Side-chain swaps in a minibinder against a probable chorismate pyruvate-lyase

The target was a probable chorismate pyruvate-lyase from Gallibacterium.

Target sequence: MLKYQSYRRSLQQMQWLADFNQLPKRQQQWLMITGSLTAALKQQCNQFSVQPIFEGWVTDNGDTEIQVHTQQYWLREVILLGDQQPWIFARTIIPIDTFNQYKQQIQQLGNQPIGEWLFQQPIQRSKLMWGKTTTEFARRSVLTLSQHPFFISELFLEDFWLKA

Starting binder sequence: MKLFKDATKEEIKKLRKEARAEMKKLVKKGKKYTDDEIDDLVYAVAWFLQKKFPEFVFSSELEKFLKKIAKEVIKEKQ

A model of the two together, with the target as the first chain:
Amino acid sequence: MLKYQSYRRSLQQMQWLADFNQLPKRQQQWLMITGSLTAALKQQCNQFSVQPIFEGWVTDNGDTEIQVHTQQYWLREVILLGDQQPWIFARTIIPIDTFNQYKQQIQQLGNQPIGEWLFQQPIQRSKLMWGKTTTEFARRSVLTLSQHPFFISELFLEDFWLKA
Amino acid sequence: MKLFKDATKEEIKKLRKEARAEMKKLVKKGKKYTDDEIDDLVYAVAWFLQKKFPEFVFSSELEKFLKKIAKEVIKEKQ
């Protein structure tokens, strides 16, 4: 059984930093990727896959930095796998107003990472931050489409960094 | 959308029945579960319930309800 609660806790307790120059070059290059992270990951493996973990309405978004005054969020959590190894725990928090605006597109994603759809849109990325634990690195940003925010966090797991 | 705290007696009965059945499928006989593993079971069953009862929001009350059921099923399979 994967330890998804550990991943959620890592993101929730992360100290987010803005200066990416503090990162080693390899982590800096990955965490600063513009556009589709999924496209970059596919170039690093023979078999890319997505494991859904949770998708649904929640009252607690699990991110104390979000300052949207609503009690309803659509939460989407997936694991991105390269060659059957867990590489990324991706967490997307969608306030109810954003969800209602893009309901059909969000509901049609199936197992696909939301970034595959979002980065084909005229999005504005802001508040790009990074953090780390002992073995993991994470990035966090706000992707805004037509004034509607999506809050995205990606935890790069130990297996990703250990791959030669 | 409906919070678990606002559920009727009949809705709670249905939710409990379905949650227990799903927990029994996921809980392995004789396995000792850590707190994190119990929470993972709770999230998995919450997602299962939202597919069956899409009107219910995953709230702290539903989380506590499912955690109690998980612990019951784990104990039953010891």
């Amino acid at each position: 059984m994967l330890k998804y609660q550990s991943y959620r806790r890592s993101l929730q307790q992360m100290q987010w930093l803005a200066d990416f120059n503090q990162l080693p070059k390899r982590q800096q290059q990955w965490l600063m990727i513009t556009g589709s992270l999924t496209a970059a990951l596919k170039q690093q493996c023979n078999q890319f896959s997505v494991q859904p973990i949770f998708e649904g309405w929640v009252t607690d978004n699990g991110d104390t930095e979000i300052q949207v005054h609503t009690q309803q969020y659509w939460l989407r959590e997936v694991i991105l796998l390269g060659d059957q190894q867990p590489w990324i725990f991706a967490r997307t928090i969608i306030p109810i107003d954003t969800f209602n605006q893009y309901k059909q597109q969000i509901q049609q994603l199936g197992n696909q990472p939301i970034g595959e759809w979002l980065f084909q849109q005229p999005i504005q990325r802001s508040k790009l931050m990074w953090g780390k634990t002992t073995t993991e690195f994470a990035r966090r940003s706000v992707l805004t489409l037509s004034q509607h925010p999506f809050f995205i966090s990606e935890l790069f797991l130990e297996d990703f960094w250990l791959k030669a | 959308m409906k919070l678990f705290k606002d559920a009727t007696k009949e809705e709670i009965k249905k939710l409990r029945k379905e949650a227990r059945a799903e927990m029994k499928k996921l809980v392995k006989k004789g396995k000792k579960y850590t707190d994190d593993e119990i929470d993972d079971l709770v999230y998995a069953v919450a997602w299962f319930l939202q597919k069956k009862f899409p009107e219910f929001v995953f709230s702290s009350e539903l989380e506590k309800f499912l955690k109690k059921i998980a612990k019951e099923v784990i104990k039953e399979k010891q």

None of these binders was made or tested, so every structure and every effect on binding is a computed prediction.

1. Asp36Ser likely made the binder much looser than the starting design, our first template. Asp36, in the binder's second helix, had rested against the target's Gln5 and formed a salt bridge with its Arg9. Serine is shorter and uncharged, so it could not have supplied that ion pair. The mutant could not be placed reliably on the target, which left the salt bridge as a plausible explanation, with no new contacts to check it against.

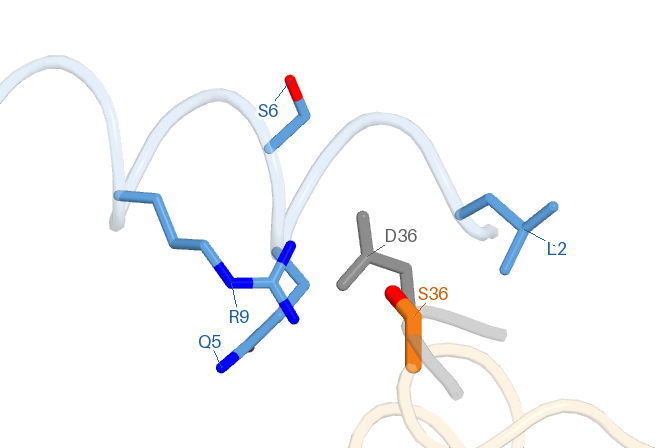
Asp36Ser beside target Leu2, Gln5, Ser6 and Arg9, with the old side chain in gray, the new one in orange and the target's residues in blue. The close-ups each come from a single predicted structure, whose polar contacts are dashed; the text goes by what most predictions agree on, which may be fewer bonds.

2. Following Asp40Trp, Tyr43Trp and Ala46Leu, all in the second helix, predicted binding was greatly reduced. Asp40 had hydrogen-bonded to the backbone of target Tyr4 and Gln5 and paired with Arg8. Tyr43 had lain against target Arg8 and Phe54, while Ala46 only grazed Phe54. Again, no trustworthy complex emerged. Losing the carboxylate at 40 was an obvious suspect, but all three side chains had grown, and crowding could also have contributed.

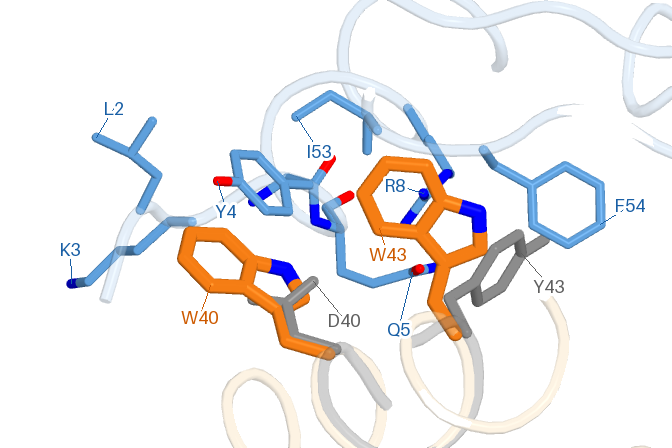
Asp40Trp and Tyr43Trp, laid onto the earlier design's pose, near target Tyr4, Gln5, Arg8 and Phe54.

3. With Asp39Glu applied, binding was presumably much enhanced. This second-helix residue packed against target Gln5 both before and after the swap. Glutamate keeps the charge, reaches a methylene further and is generally more comfortable in a helix than aspartate. Either a better fit or a steadier helix might have helped, though the contacts alone did not account for so large a gain. This mutant became the template.

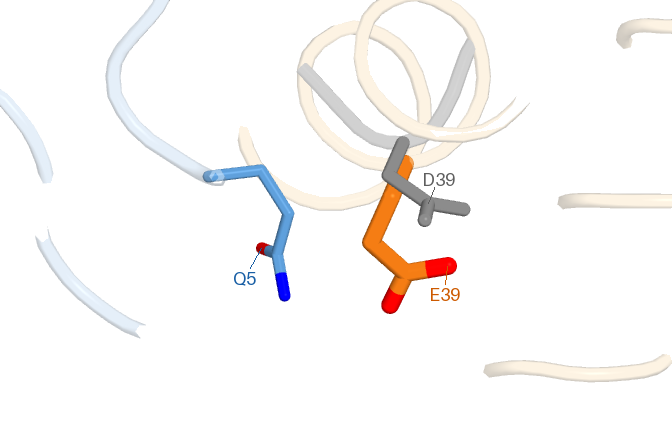
Asp39Glu next to target Gln5.

4. In the Leu3Tyr, Glu39Met and Gln50Tyr mutant, modeled recognition of the target was poorer. In the binder's N-terminal loop, Tyr3 settled against target Thr59, which leucine had only brushed, and hydrogen-bonded to Gln72. Met39 still met target Gln5, but without a charge. Tyr50, in the second helix, covered target Gly56, Trp57 and Trp74, but gave up the hydrogen bond from Gln50 to the Trp57 backbone. The added aromatic packing may not have repaid these polar losses, although the swaps could not be judged separately. The template stayed.

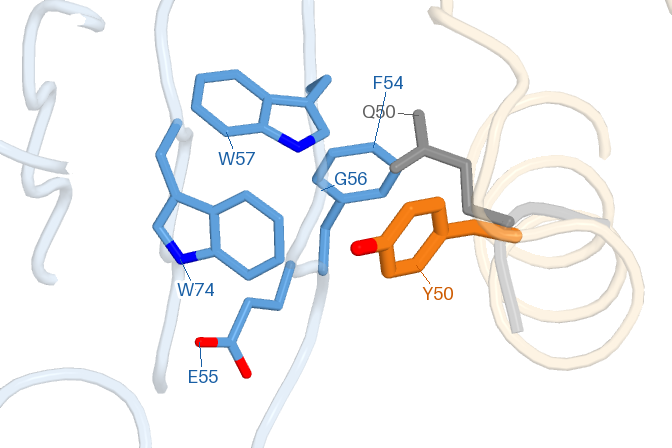
Gln50Tyr among target Gly56, Trp57 and Trp74.

5. The modeled complex suggested that Val57Pro did not appreciably change binding. In the loop after the binder's second helix, proline lay against target Trp57, Val58 and Thr59, just as valine had. Binder Gln50 picked up packing on target Trp57, and binder Ser59 on target Thr59, to no evident benefit. Either compact, nonpolar side chain seemed to serve, and Val57 was retained.

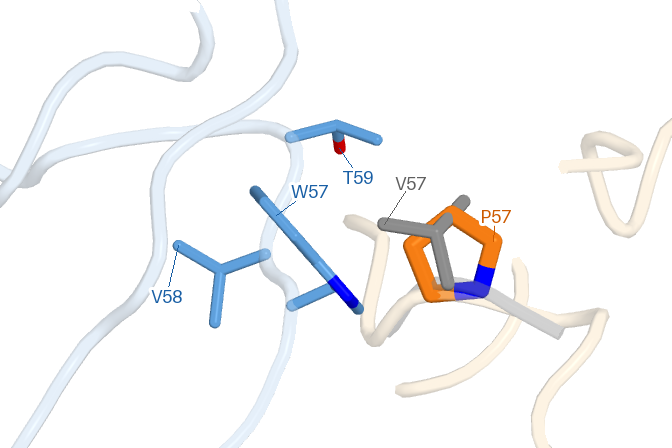
Val57Pro against target Trp57, Val58 and Thr59.

6. The thing to know about Leu41Val was that it weakened the predicted interaction. Leu41 had reached from the second helix to Leu2, near the target's N-terminus, whereas valine made no lasting contact with the target. The shorter side chain probably fell short of that hydrophobic partner, and its beta branching is also less suited to a helix. Leucine stayed.

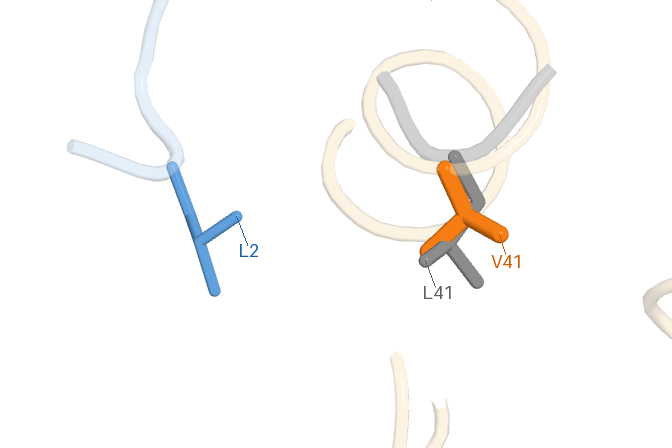
Leu41Val near target Leu2.

7. Ser59Asp likely made the binder tighter than the template. Serine, in the loop leading into the third helix, had scarcely reached target Thr59, while aspartate packed against it. No hydrogen bond or salt bridge to the target appeared, so I would tentatively credit the closer fit. An aspartate just ahead of a helix can also stabilize its first turn. The swap joined Glu39 in the template.

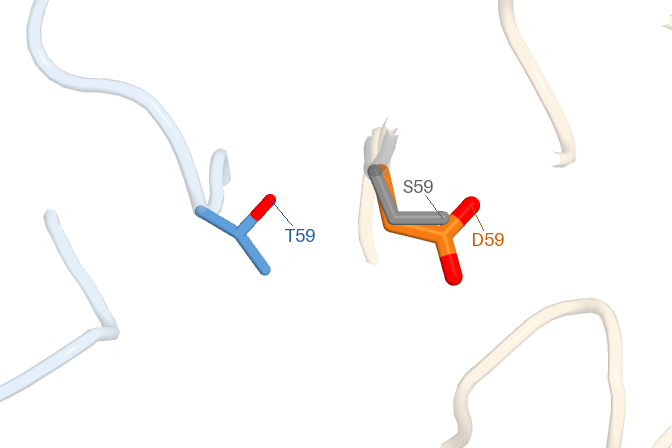
Ser59Asp beside target Thr59.

8. Following Lys32Glu, Trp47Phe and Phe58Trp, computed binding was reduced. Binder loop position 32 had no steady hold on the target with either charge. In the second helix, Phe47 kept tryptophan's packing along target Pro52 through Glu55, but had no ring NH to donate to the Glu55 backbone. The binder's Trp58 preserved its loop's contacts with target Phe54 and Val58 and its main-chain pairing with Trp57 and Thr59, adding a backbone hydrogen bond to Thr59. Elsewhere, binder Met1 came off target Gln72 and binder Val57 off target Thr59. The bulkier ring at 58 might have nudged its neighbors, but no single swap could be blamed, and none was kept.

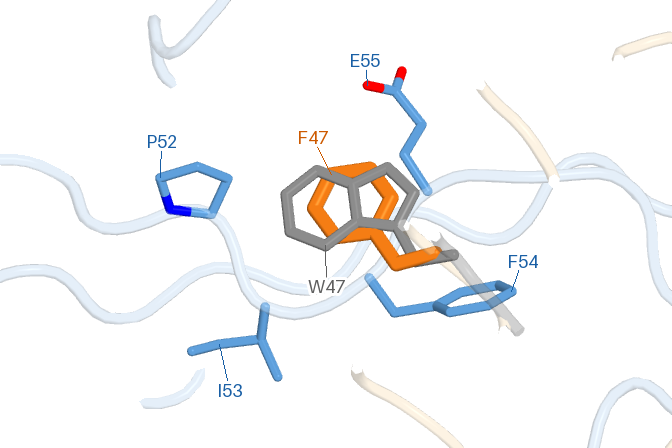
Trp47Phe along target Pro52, Ile53, Phe54 and Glu55.

9. With Tyr43Phe applied, binding was presumably maintained. The phenyl ring lay against target Arg8 and Phe54 as the tyrosine ring had. I took this to mean that the hydroxyl added little and that the ring provided the useful surface, which suits both an arginine and another aromatic. With nothing gained, the template kept Tyr43.

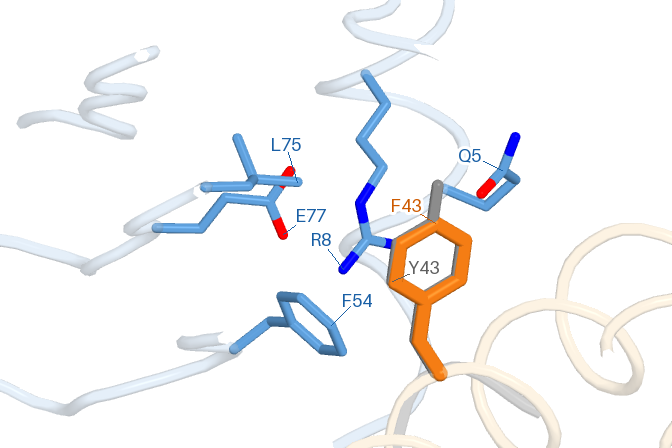
Tyr43Phe with target Arg8, Phe54 and nearby residues.

10. In the Trp47Asn, Ser60Lys and Glu61Gly mutant, predicted recognition of the target was better. Asn47 gave up tryptophan's packing on target Pro52, Ile53 and Glu55, yet still touched Phe54 and hydrogen-bonded to the Glu55 backbone, a job its small amide is well suited for. At the start of the third helix, position 60 only skimmed target Thr59 before and after, and position 61 stayed clear of the target. The contacts did not explain the gain or single out its source, but the large indole appeared dispensable in this setting. All three swaps went into the template.

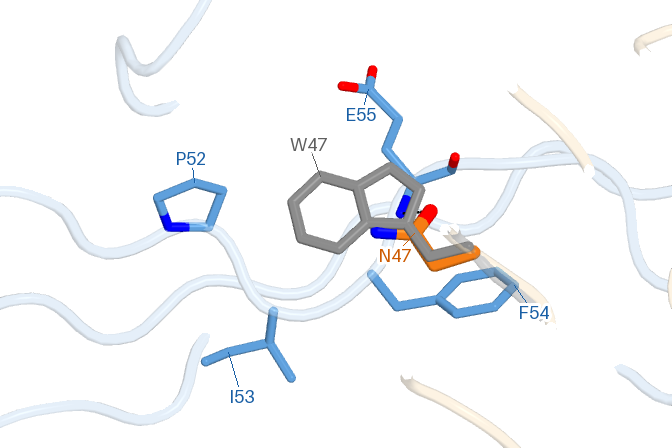
Trp47Asn alongside target Pro52, Ile53, Phe54 and Glu55.

11. The modeled complex suggested that Phe58Asn greatly loosened binding. Asparagine still touched target Phe54 and paired with the Trp57 backbone, but lost the packing on Val58 and the main-chain bond to Thr59. The damage extended to the binder's second helix, where Asp36 and Asp40 came off target Gln5 and Asp40 lost its bond to the Tyr4 backbone. Binder Tyr43 gained packing and a hydrogen bond with target Glu77, which suggested a shifted pose. The phenyl ring had probably seated the loop on a hydrophobic patch that a small amide could not cover. Phe58 stayed.

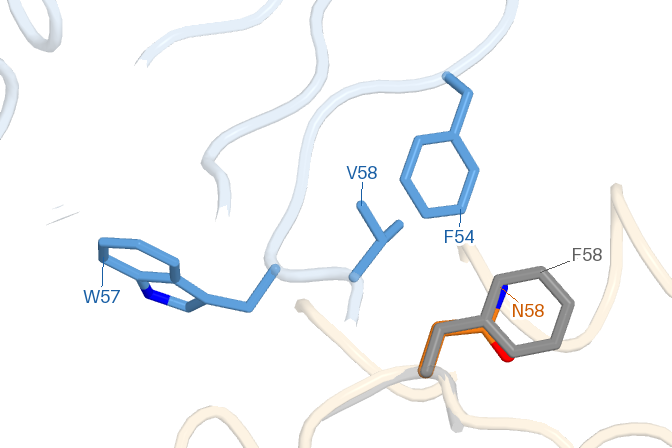
Phe58Asn near target Phe54, Trp57 and Val58.

12. The thing to know about Glu37Arg, Phe58Tyr and Lys60Gln was that together they sharply weakened the predicted interaction. The binder's Tyr58 reproduced the packing and backbone pairing of phenylalanine, and Gln60 was as marginal at target Thr59 as lysine had been. The visible change was in the second helix, where Glu37 had packed on target Leu2 and arginine did not. Reversing a charge near the target's basic N-terminal segment could well have been costly, though a penalty for the new hydroxyl at 58 could not be excluded. The template was unchanged.

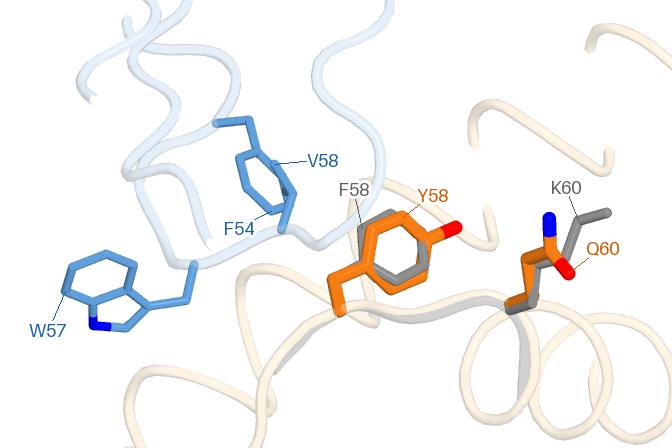
Phe58Tyr and Lys60Gln, with target Phe54, Trp57 and Val58.

13. Glu37Leu likely made the binder far looser than the template. Leucine might seem a natural partner for target Leu2, yet it failed to hold the contact that glutamate had made. Changing this position alone was therefore enough for a large loss. Since both arginine and leucine removed the negative charge and let go of Leu2, I inferred that the acid helped position this end of the helix, although it had shown no salt bridge to the target. Glu37 was kept.

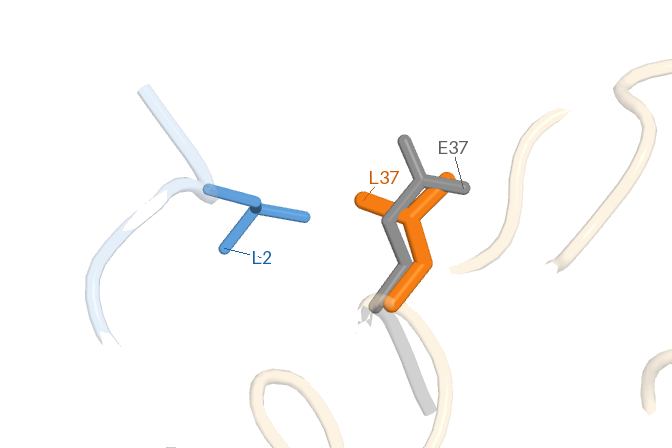
Glu37Leu near target Leu2.

14. Following Met1Ser, Asp40Trp and Asn47Met, predicted binding was severely reduced. At the binder's N-terminus, serine traded methionine's packing on target Trp57 and Gln72 for a hydrogen bond to Gln72. Asp40 had packed on target Leu2, Tyr4 and Gln5, bonded to the backbone of Lys3, Tyr4 and Gln5, and paired with Arg8. Tryptophan merely leaned on the target's Met1 and Tyr4. Met47 touched target Phe54 and Glu55 without the backbone hydrogen bond, and binder Gln50 gained packing on target Trp57. The lost Asp40 network seemed the likeliest cause, in keeping with the second mutant, though that swap was never tried alone. None of these swaps was carried forward.

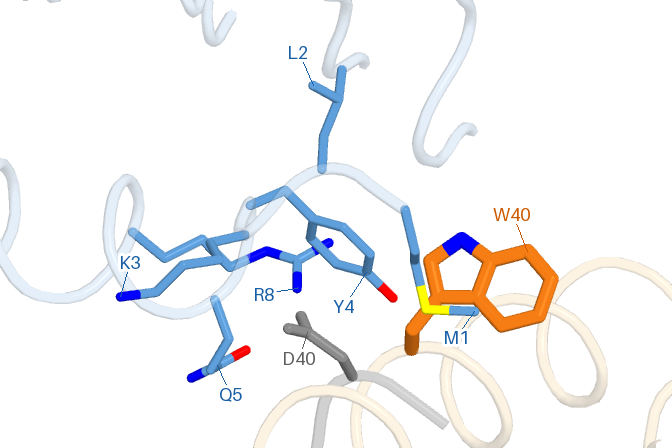
Asp40Trp at target Met1, Leu2, Lys3, Tyr4, Gln5 and Arg8.

15. With Asn47Tyr applied, binding was presumably about the same. Tyrosine lost the hydrogen bond to the target's Glu55 backbone but spread across Ile53, Phe54 and Glu55. Broader packing apparently made up for the polar contact. That bond was thus not essential, and its absence alone was an unconvincing explanation for the earlier mutants carrying Phe47 or Met47. The template kept Asn47.

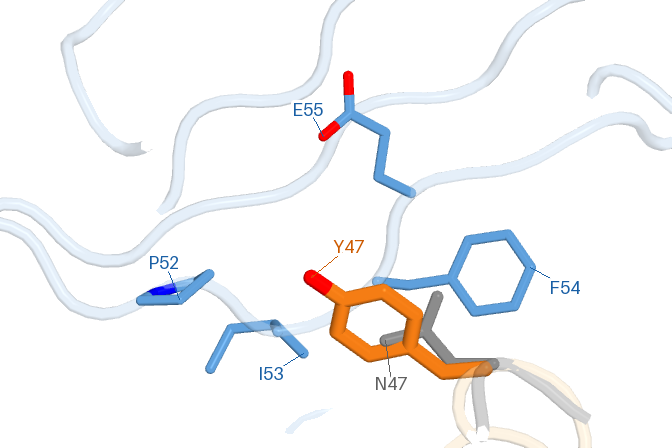
Asn47Tyr against target Ile53, Phe54 and Glu55.

The best design was the tenth mutant, which carried Asp39Glu, Trp47Asn, Ser59Asp, Ser60Lys and Glu61Gly. It was predicted to bind far better than the starting design, and its interface was modeled with confidence.

Final binder sequence: MKLFKDATKEEIKKLRKEARAEMKKLVKKGKKYTDDEIEDLVYAVANFLQKKFPEFVFDKGLEKFLKKIAKEVIKEKQ

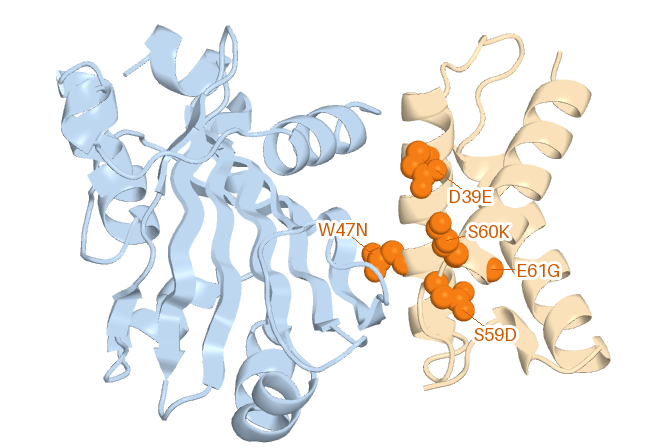
The whole final complex, with the target in pale blue, the binder in pale orange and the side chains that differ from the start as orange spheres.

At the target's N-terminal loop and helix, the predictions favored an acidic face on the binder's second helix. Asp36 paired with target Arg9, Asp40 engaged Arg8 and the exposed backbone, and Glu39 did much better than aspartate beside Gln5. Glu37 and the hydrophobic Leu41 joined binder Tyr33 against target Leu2. Next to these, binder position 43 took either tyrosine or phenylalanine against target Arg8 and Phe54.

Along the target's strand from Ile53 to Val58 and on to Thr59, the predictions favored backbone hydrogen bonding supported by hydrophobic packing. Binder Phe58 supplied both, with Gln50 bonding to the target's Trp57 backbone, Met1 resting on target Trp57 and Gln72, and Asp59 on target Thr59. There was latitude at binder position 57, for valine or proline, and at 47, for asparagine or tyrosine. The changes to avoid, by these models, were removing the acids at binder positions 36, 37 or 40, shortening Leu41, and putting a small polar residue at 58. Extra aromatic bulk gave no predicted gain in any mutant that carried it.